The target, a DUF192 domain-containing protein from Halorussus, poses a problem of mixed chemistry. Its site sets oily phenylalanine, leucine and isoleucine side chains among charged and polar groups, across helix and loops. A binder has to cover the former while leaving the latter with partners or water.

Target sequence: MADDETGVDLHFAGRRIRAQTADTFLQKLKGLRFADSGRMFFRFDSPTRTTVDTIFVRDVQYLYFFDGDRTLVEQAELTPNRFYRPSHSYRYLLETFEDLGVETGERLEIVDE

Starting minibinder, 92 residues: EEEEEEEEEEEGGVSDLDIDRLLEKLREVAEAQAAGDDDEYDEKLEEFYEELRRIAASEGLSEDEAEAVLKKVFKKAGPFEDFREEEEEEDQ

Computed backbone of the complex, before any changes:
């Protein structure tokens, strides 16, 4: 029984996607670092340019960066043990182990609104 | 895995002092985040991982051992989220 009430449903890439949320410092720092599957949705209270890293991540991660209008402004594919400084400010980040096959400009909807 | 029978020497000599140093650097990362300074956050986080890498290389840690050190540091860092209580002004 996953008592993970921090999960969120997203509409993105033409589908409904379930992800865990990362809102606190430690949740964000952990990310998917110790997992071999799943999705993590990071939420920031204000625009940020902080770096994302894959230190001790075991597989390729796909990153999707969204601005405050919930529009995909940047994406990246990172192999393990890398740092990535996004070129755009973002308010939301979706980390996943699966390439979602989207283009910049795709919209994100957070379903539980 | 209670707390002291666990062994402190299985990881090639990583000491409590090494763990404390990593926690100090992670505390700096948390402080930069609380201040909203993205550039400082990135620099301090990089320093944290560089220190971990340095310790791992110096002590000859395997990848699994280095991961275990990181997990231990994250567990010990749990109180950092309450770290910025903002109760410093109470002496008024």
């Amino acid at each position: 029984m996953a008592d993970d009430e921090t999960g969120v449903d997203l509409h993105f890439a033409g589908r409904r996607i379930r992800a865990q949320t990362a809102d606190t410092f430690l949740q964000k720092l952990k990310g998917l670092r110790f997992a071999d599957s799943g999705r993590m949705f990071f939420r920031f209270d204000s625009p940020t340019r902080t770096t994302v890293d894959t230190i001790f991540v075991r597989d390729v991660q796909y990153l999707y960066f969204f601005d405050g209008d919930r529009t995909l402004v940047e994406q990246a594919e990172l192999t393990p043990n890398r740092f990535y400084r996004p070129s755009h400010s973002y308010r939301y980040l979706l980390e996943t182990f699966e390439d979602l096959g989207v283009e910049t400009g795709e919209r994100l909807e957070i379903v539980d609104e | 895995e209670e707390e002291e029978e666990e062994e402190e020497e299985e990881e090639g000599g990583v000491s409590d002092l090494d763990i404390d140093r990593l926690l100090e650097k992670l505390r700096e990362v948390a402080e930069a985040q609380a201040a909203g300074d993205d550039d400082e956050y990135d620099e301090k986080l990089e320093e944290f991982y560089e220190e971990l890498r340095r310790i791992a290389a110096s002590e000859g840690l395997s990848e699994d051992e280095a991961e275990a050190v990181l997990k231990k540091v994250f567990k010990k860092a749990g109180p950092f989220e309450d770290f910025r209580e903002e109760e410093e002004e109470e002496d008024q």

All structures and outcomes here are computed predictions, untested at the bench.

At the start, binder helix 1 lies against target Phe25, helix 2 runs from target Thr48 to Phe56, and helix 3 covers target Phe34 and Leu26. Each variant is built on the running best and compared with it.

## Gln33 to Asp, Leu70 to Phe

Q: Binder Gln33 touches target Phe25, and binder Leu70 touches target Phe34 and Phe56. Does swapping them for Asp and Phe give a binder at least as good as the start?

A: Yes, it is predicted to surpass it, and becomes the running best. Both new residues keep the old contacts, and Phe70 adds target Arg33. The broader ring may cover this patch better, though neither swap is tested alone.

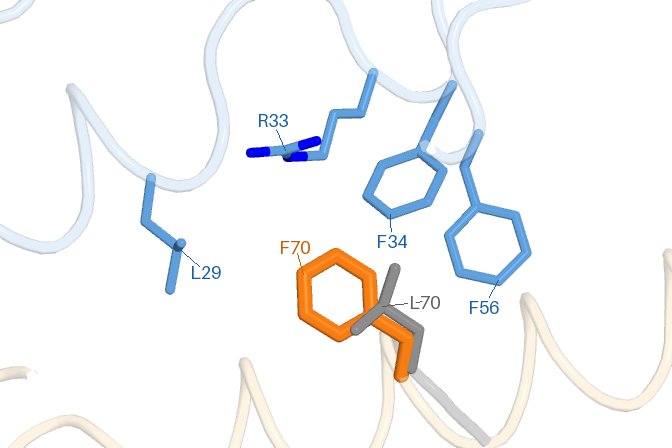
Leu70 to Phe, with the old side chain gray, the new one orange, and target Leu29, Arg33, Phe34 and Phe56 blue. Dashes in these pictures mark polar contacts in a single prediction; the discussion ignores those that don't recur across predictions.

## Ser58 to Gly

Q: Binder Ser58, in helix 2, makes no lasting target contact. Weaker or stronger: the binder with Gly here?

A: Neither, in the prediction, so the running best stays. Gly58 also leaves the target alone, which probably explains the indifference.

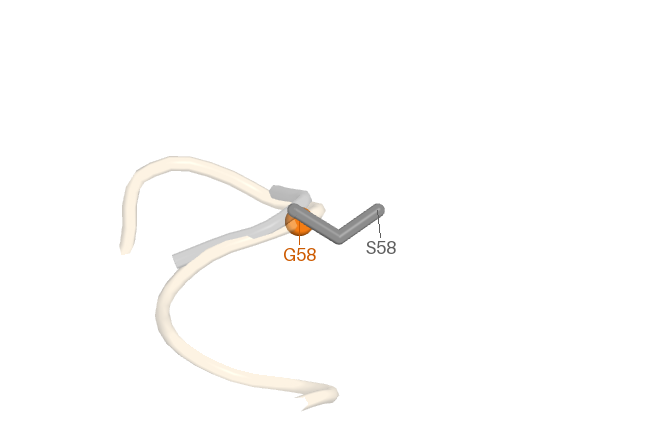
Ser58 to Gly, with no target residue near enough to draw.

## Tyr41 to Gln, Glu81 to Tyr

Q: Binder Tyr41 rests on target Phe25 and Thr50, while binder Glu81 hydrogen-bonds to target Thr24 and the Leu26 backbone. Does swapping them for Gln and Tyr favour binding or disfavour it?

A: It disfavours predicted binding. Gln41 only grazes its partners, and Tyr81 trades the hydrogen bonds for contact with target Phe25. Either loss could be responsible.

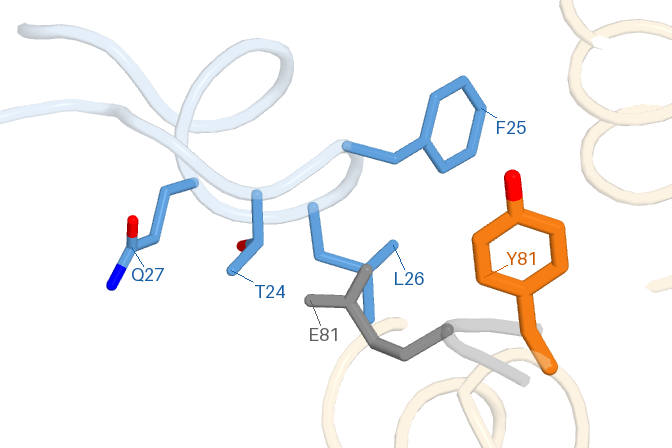
Glu81 to Tyr, beside target Thr24, Phe25, Leu26 and Gln27.

## Tyr49 to Met

Q: Binder Tyr49, in helix 2, hydrogen-bonds to target Arg33 and Asp53 and touches target Ile55 and Phe83. Does a Met variant at least equal the running best?

A: Yes, it is predicted to do better, and the swap is kept. Met49 lies against target Arg33 and Ile55, while binder Leu45, Glu46 and Arg53 gain contacts with target Leu29, Phe83 and Ile55, respectively. A flexible nonpolar chain may let the helix settle in, outweighing the lost hydrogen bonds.

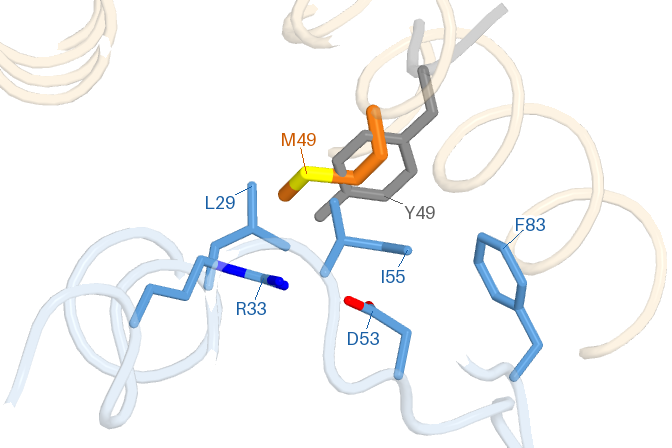
Tyr49 to Met, among target Leu29, Arg33, Asp53, Ile55 and Phe83.

## Ala30 to Met, Glu90 to Leu

Q: Binder Ala30 sits against target Phe25, while binder Glu90, in a loop, has no regular partner. Weaker or stronger with Met and Leu in their places?

A: Weaker, as modelled. Met30 still meets Phe25 and Leu90 stays free, but binder Leu26 loses Phe25 and binder Glu81 loses hydrogen bonds. Extra bulk at position 30 may shift the fit, though that swap is not isolated.

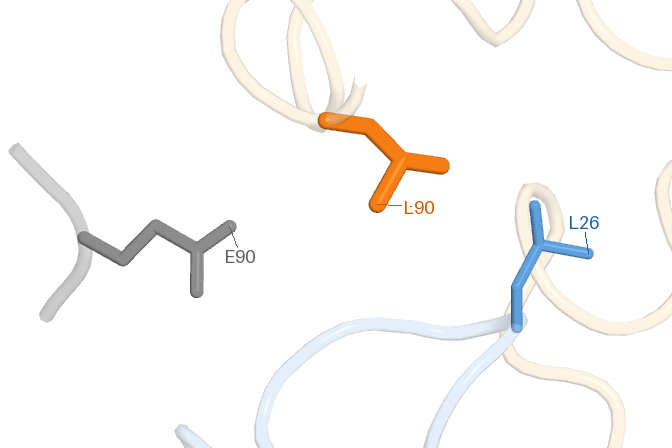
Glu90 to Leu, with target Leu26 and the old binder overlaid on the new pose.

## Ala30 to Leu, Glu81 to Leu

Q: Binder Ala30 touches target Phe25, and binder Glu81 hydrogen-bonds to target Thr24 and the adjoining backbone. Does Leu at both positions favour binding or disfavour it?

A: It is predicted to disfavour it. Leu30 keeps Phe25 and Leu81 touches target Leu26, but a hydrocarbon side chain cannot accept hydrogen bonds. That loss, crowding at position 30, or both may be the cause.

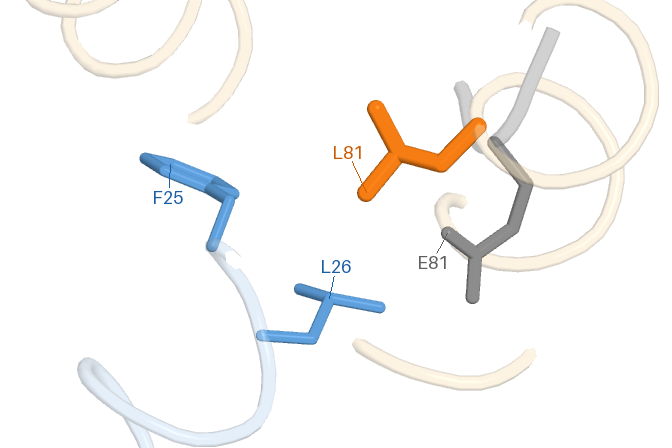
Glu81 to Leu, near target Phe25 and Leu26, with the old binder overlaid on the new pose.

## Val29 to Ala, Glu46 to Arg

Q: Binder Val29 touches target Phe25, and binder Glu46 touches target Phe83. Does a variant with Ala and Arg hold its own against the running best?

A: Yes, it is a predicted match, though not adopted. Both contacts survive, suggesting some latitude in size at position 29 and charge at 46.

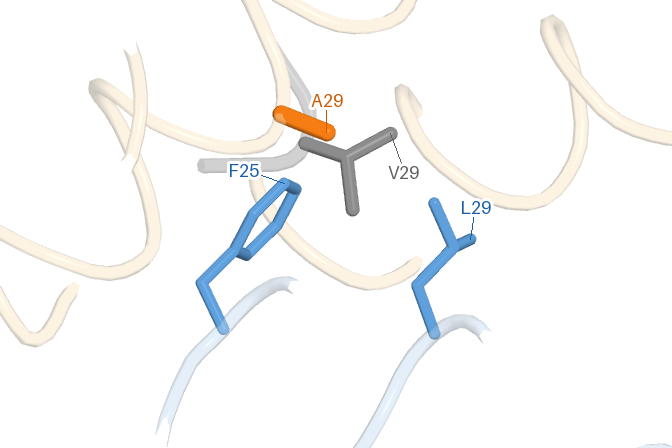
Val29 to Ala, beside target Phe25 and Leu29.

## Glu67 to Arg

Q: Binder Glu67, in helix 3, leans on target Phe34. Weaker or stronger: the binder with Arg here?

A: Weaker, by prediction. Arg67 keeps Phe34 and adds contacts, including a hydrogen bond to the target Phe56 backbone, but sits close to target Arg58. Repulsion between the positive charges probably outweighs the gains.

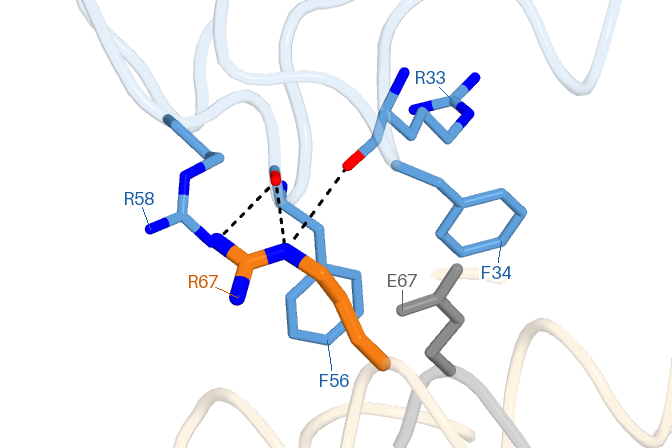
Glu67 to Arg, with target Arg33, Phe34, Phe56 and Arg58.

## Phe74 to Leu, Glu90 to His

Q: Binder Phe74, in helix 3, covers target Leu26, Leu29 and Lys30, while binder Glu90 has no settled contact. Does swapping them for Leu and His favour binding or disfavour it?

A: It favours predicted binding, and both swaps carry forward. Leu74 retains target Leu29 and Lys30, and binder Leu26, Phe48 and Phe70 now reach Leu29 as binder Leu45 lets go. His90 stays free, so repacking around the smaller Leu74 is a plausible reason, though the swaps are not separated.

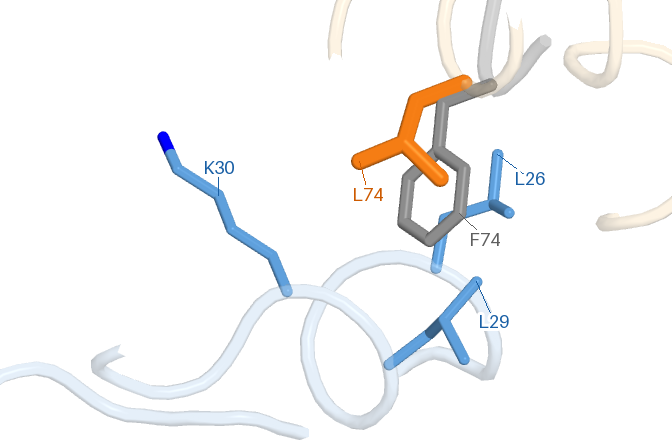
Phe74 to Leu, against target Leu26, Leu29 and Lys30.

## Leu52 to Phe, Glu67 to Asn

Q: Binder Leu52 meets target Phe56, and binder Glu67 meets target Phe34. With the running best as the bar, does a variant with Phe and Asn reach it?

A: Yes, it is modelled as level, and the running best stands. Each new residue keeps the same partner, so position 67 seems not to need a negative charge.

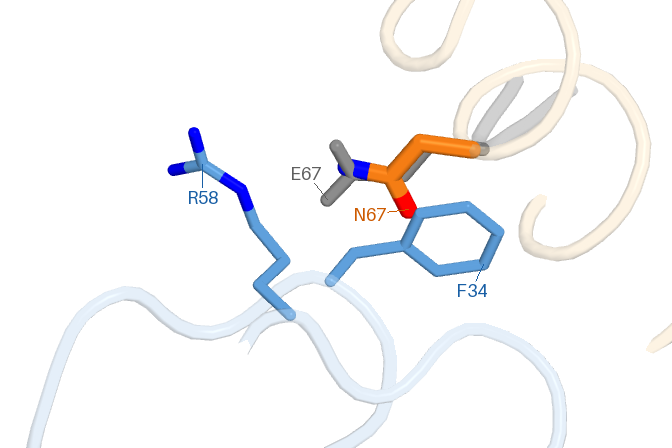
Glu67 to Asn, near target Phe34 and Arg58.

## Met49 to Tyr, Glu67 to Arg

Q: Binder Met49 touches target Leu29, Arg33 and Ile55, and binder Glu67 touches target Phe34. Weaker or stronger with Tyr and Arg?

A: Weaker, as computed. Tyr49 regains its hydrogen bonds, but target Leu29 loses contact with binder positions 26, 48 and 49, and Arg67 again approaches target Arg58. Each residue fares worse in an earlier single comparison, so both probably contribute.

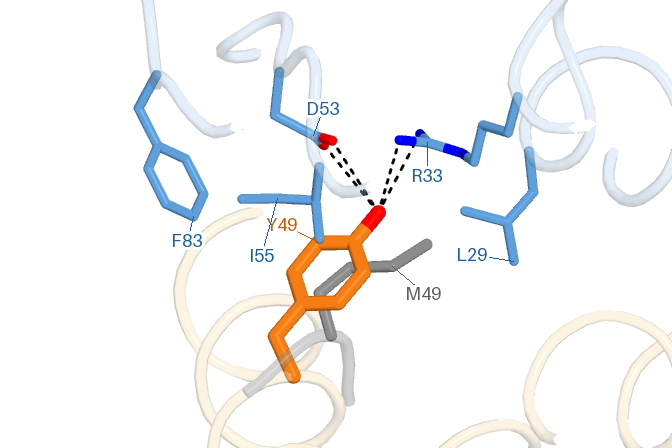
Met49 to Tyr, among target Leu29, Arg33, Asp53, Ile55 and Phe83.

## Ala30 to Pro, Arg53 to Lys

Q: Binder Ala30 contacts target Phe25, and binder Arg53 lies over target Ile55 and Phe56. Do swaps to Pro and Lys favour binding or disfavour it?

A: They strongly disfavour it in the model. Binder Pro30 and Asp33 both lose Phe25, Lys53 keeps only Ile55, and binder Arg84 loses its salt bridge to target Asp45. Proline lacks the backbone NH that a helix uses for hydrogen bonding and may distort helix 1, but this pair cannot apportion the blame.

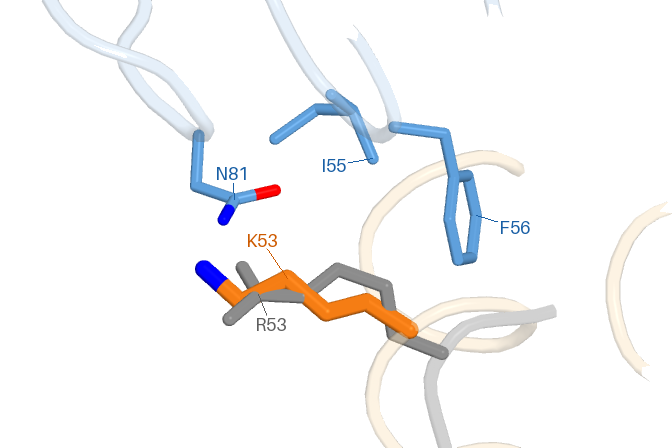
Arg53 to Lys, beside target Ile55, Phe56 and Asn81.

## Asp64 to Glu, Lys71 to Arg

Q: Binder Asp64 only brushes target Arg58, and binder Lys71 has no persistent contact. Is a variant with Glu and Arg at least as good as the running best?

A: Yes, it is predicted to match it, without replacing it. Both helix 3 swaps preserve charge and neither new residue engages the target, which likely explains the tie.

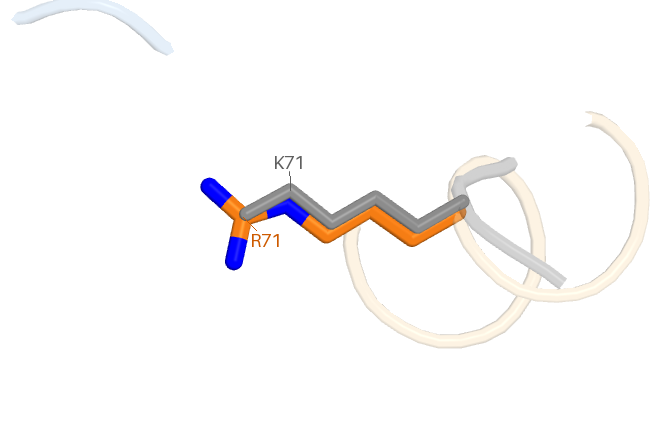
Lys71 to Arg in the paired variant, with no target residue within drawing range.

## Lys71 to Arg

Q: Binder Lys71 has no hold on the target. Weaker or stronger with only this residue swapped for Arg?

A: Neither, by prediction, and Lys stays. Arg71 again finds no partner, suggesting that the previous tie hides no opposing effects.

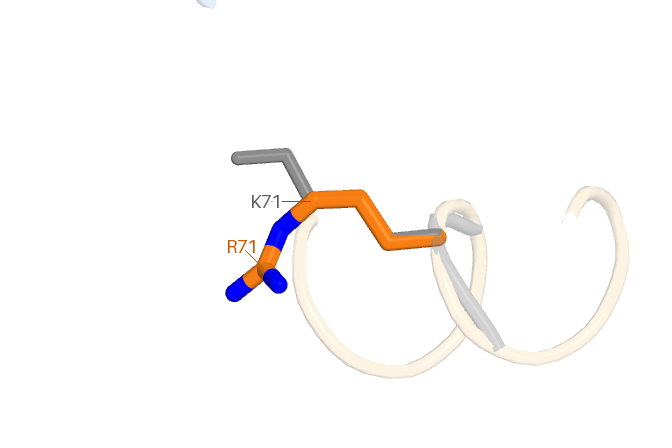
Lys71 to Arg alone, with no target residue close enough to show.

## Ala30 to Pro

Q: Binder Ala30 faces target Phe25 from helix 1. Does Pro alone favour binding or disfavour it?

A: It disfavours predicted binding by a wide margin. Pro30 touches Phe25 this time, yet binder Asp33 again loses that ring and binder Arg84 its salt bridge. Proline suffices for a large drop, probably by disturbing the helix.

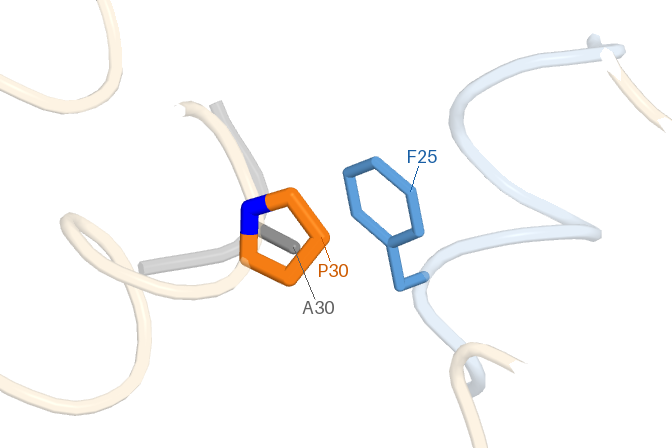
Ala30 to Pro, against target Phe25.

## Asp33 to Tyr, Leu52 to Met

Q: Binder Asp33 touches target Phe25, and binder Leu52 touches target Phe56. Does a variant with Tyr and Met measure up to the running best?

A: Yes, as a computed tie, so it is not carried forward. Both contacts persist, and Tyr33 adds hydrogen bonds to target Lys28 and the Asp23 backbone. These may do little more than replace bonds to water.

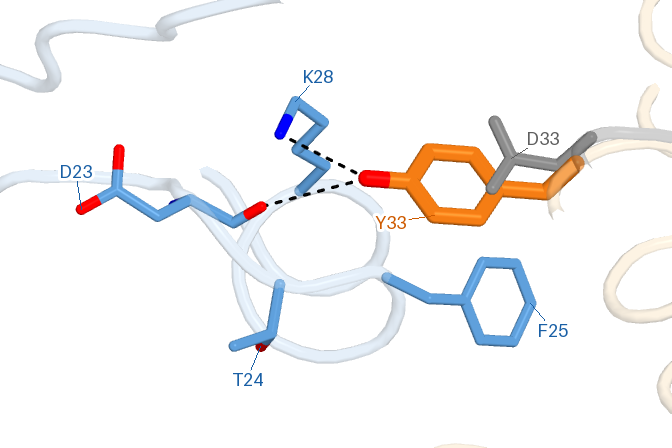
Asp33 to Tyr, with target Asp23, Thr24, Phe25 and Lys28.

## Leu26 to Ile, Glu63 to Trp

Q: Binder Leu26 contacts target Phe25 and Leu29, and binder Glu63 forms a salt bridge with target Arg58. Weaker or stronger with Ile and Trp?

A: Neither, as modelled, and the running best is unchanged. Ile26 keeps its partners, Trp63 spreads over target Phe34, Phe56, Val57 and Arg58, and binder Asp64 takes over the bridge. Binder Arg84 loses its own bridge, so gains and losses may cancel.

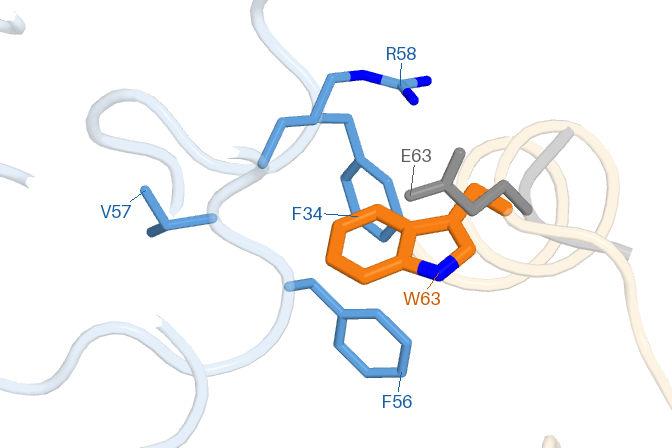
Glu63 to Trp, beside target Phe34, Phe56, Val57 and Arg58.

## Met49 to Tyr, Ala66 to Pro

Q: Binder Met49 meets target Leu29, Arg33 and Ile55, and binder Ala66 meets target Phe34. Do swaps to Tyr and Pro favour binding or disfavour it?

A: They are predicted to disfavour it heavily. Tyr49 recovers its hydrogen bonds but leaves Leu29, Pro66 shifts to target Phe56, and binder Glu63 loses its salt bridge. Strain in helix 3 probably adds to the cost of Tyr49, although this proline is not tested alone.

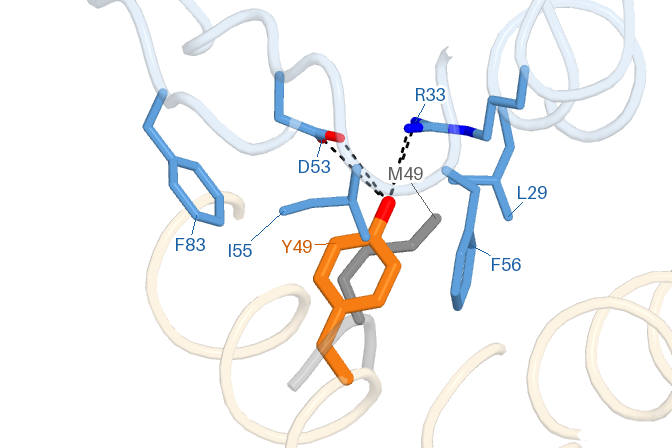
Met49 to Tyr, among target Leu29, Arg33, Asp53, Ile55, Phe56 and Phe83.

## What this target wants

The overall best carries Gln33 to Asp, Tyr49 to Met, Leu70 to Phe, Phe74 to Leu and Glu90 to His. It is predicted to be far better than the start, with a confidently modelled interface.

Final sequence: EEEEEEEEEEEGGVSDLDIDRLLEKLREVAEADAAGDDDEYDEKLEEFMEELRRIAASEGLSEDEAEAVFKKVLKKAGPFEDFREEEEEHDQ

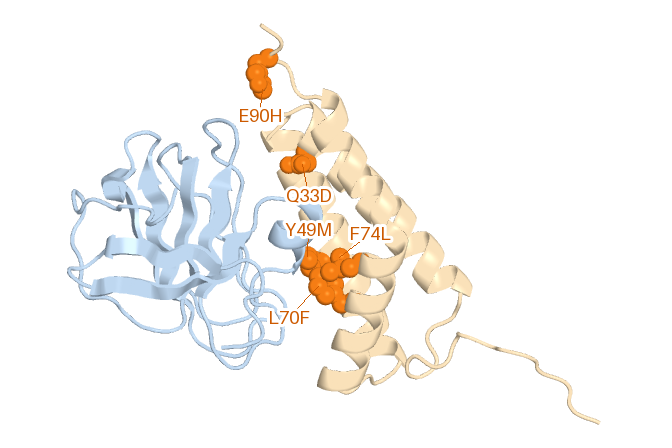
The final complex, with the target pale blue, the binder pale orange and side chains that differ from the start as orange spheres.

The predictions favour largely nonpolar cover: binder positions 26, 29 and 30 on target Phe25, positions 26, 48, 49, 70 and 74 around target Leu29, positions 66 and 70 on target Phe34, and positions 49 and 52 on target Ile55 and Phe56. Flexible Met over Tyr at 49 is the clearest preference. Aromatic Phe70, compact Leu74 and small Ala30 are also favoured, mostly on evidence from paired swaps.

Around this cover, the favoured design keeps polar anchors. Binder Asp38 and Asp42 hydrogen-bond to target Thr48 and Thr51, and binder Glu81 to target Thr24 and the adjoining backbone. Binder Asp39, Glu63 and Arg84 pair with target Arg85, Arg58 and Asp45, respectively.

On the binder, the predictions argue against proline at helical position 30 and probably 66, and against a positive charge at 67 beside target Arg58. Less certainly, they discourage bulk at 30 and the loss of the hydrogen-bonding carboxylate at 81.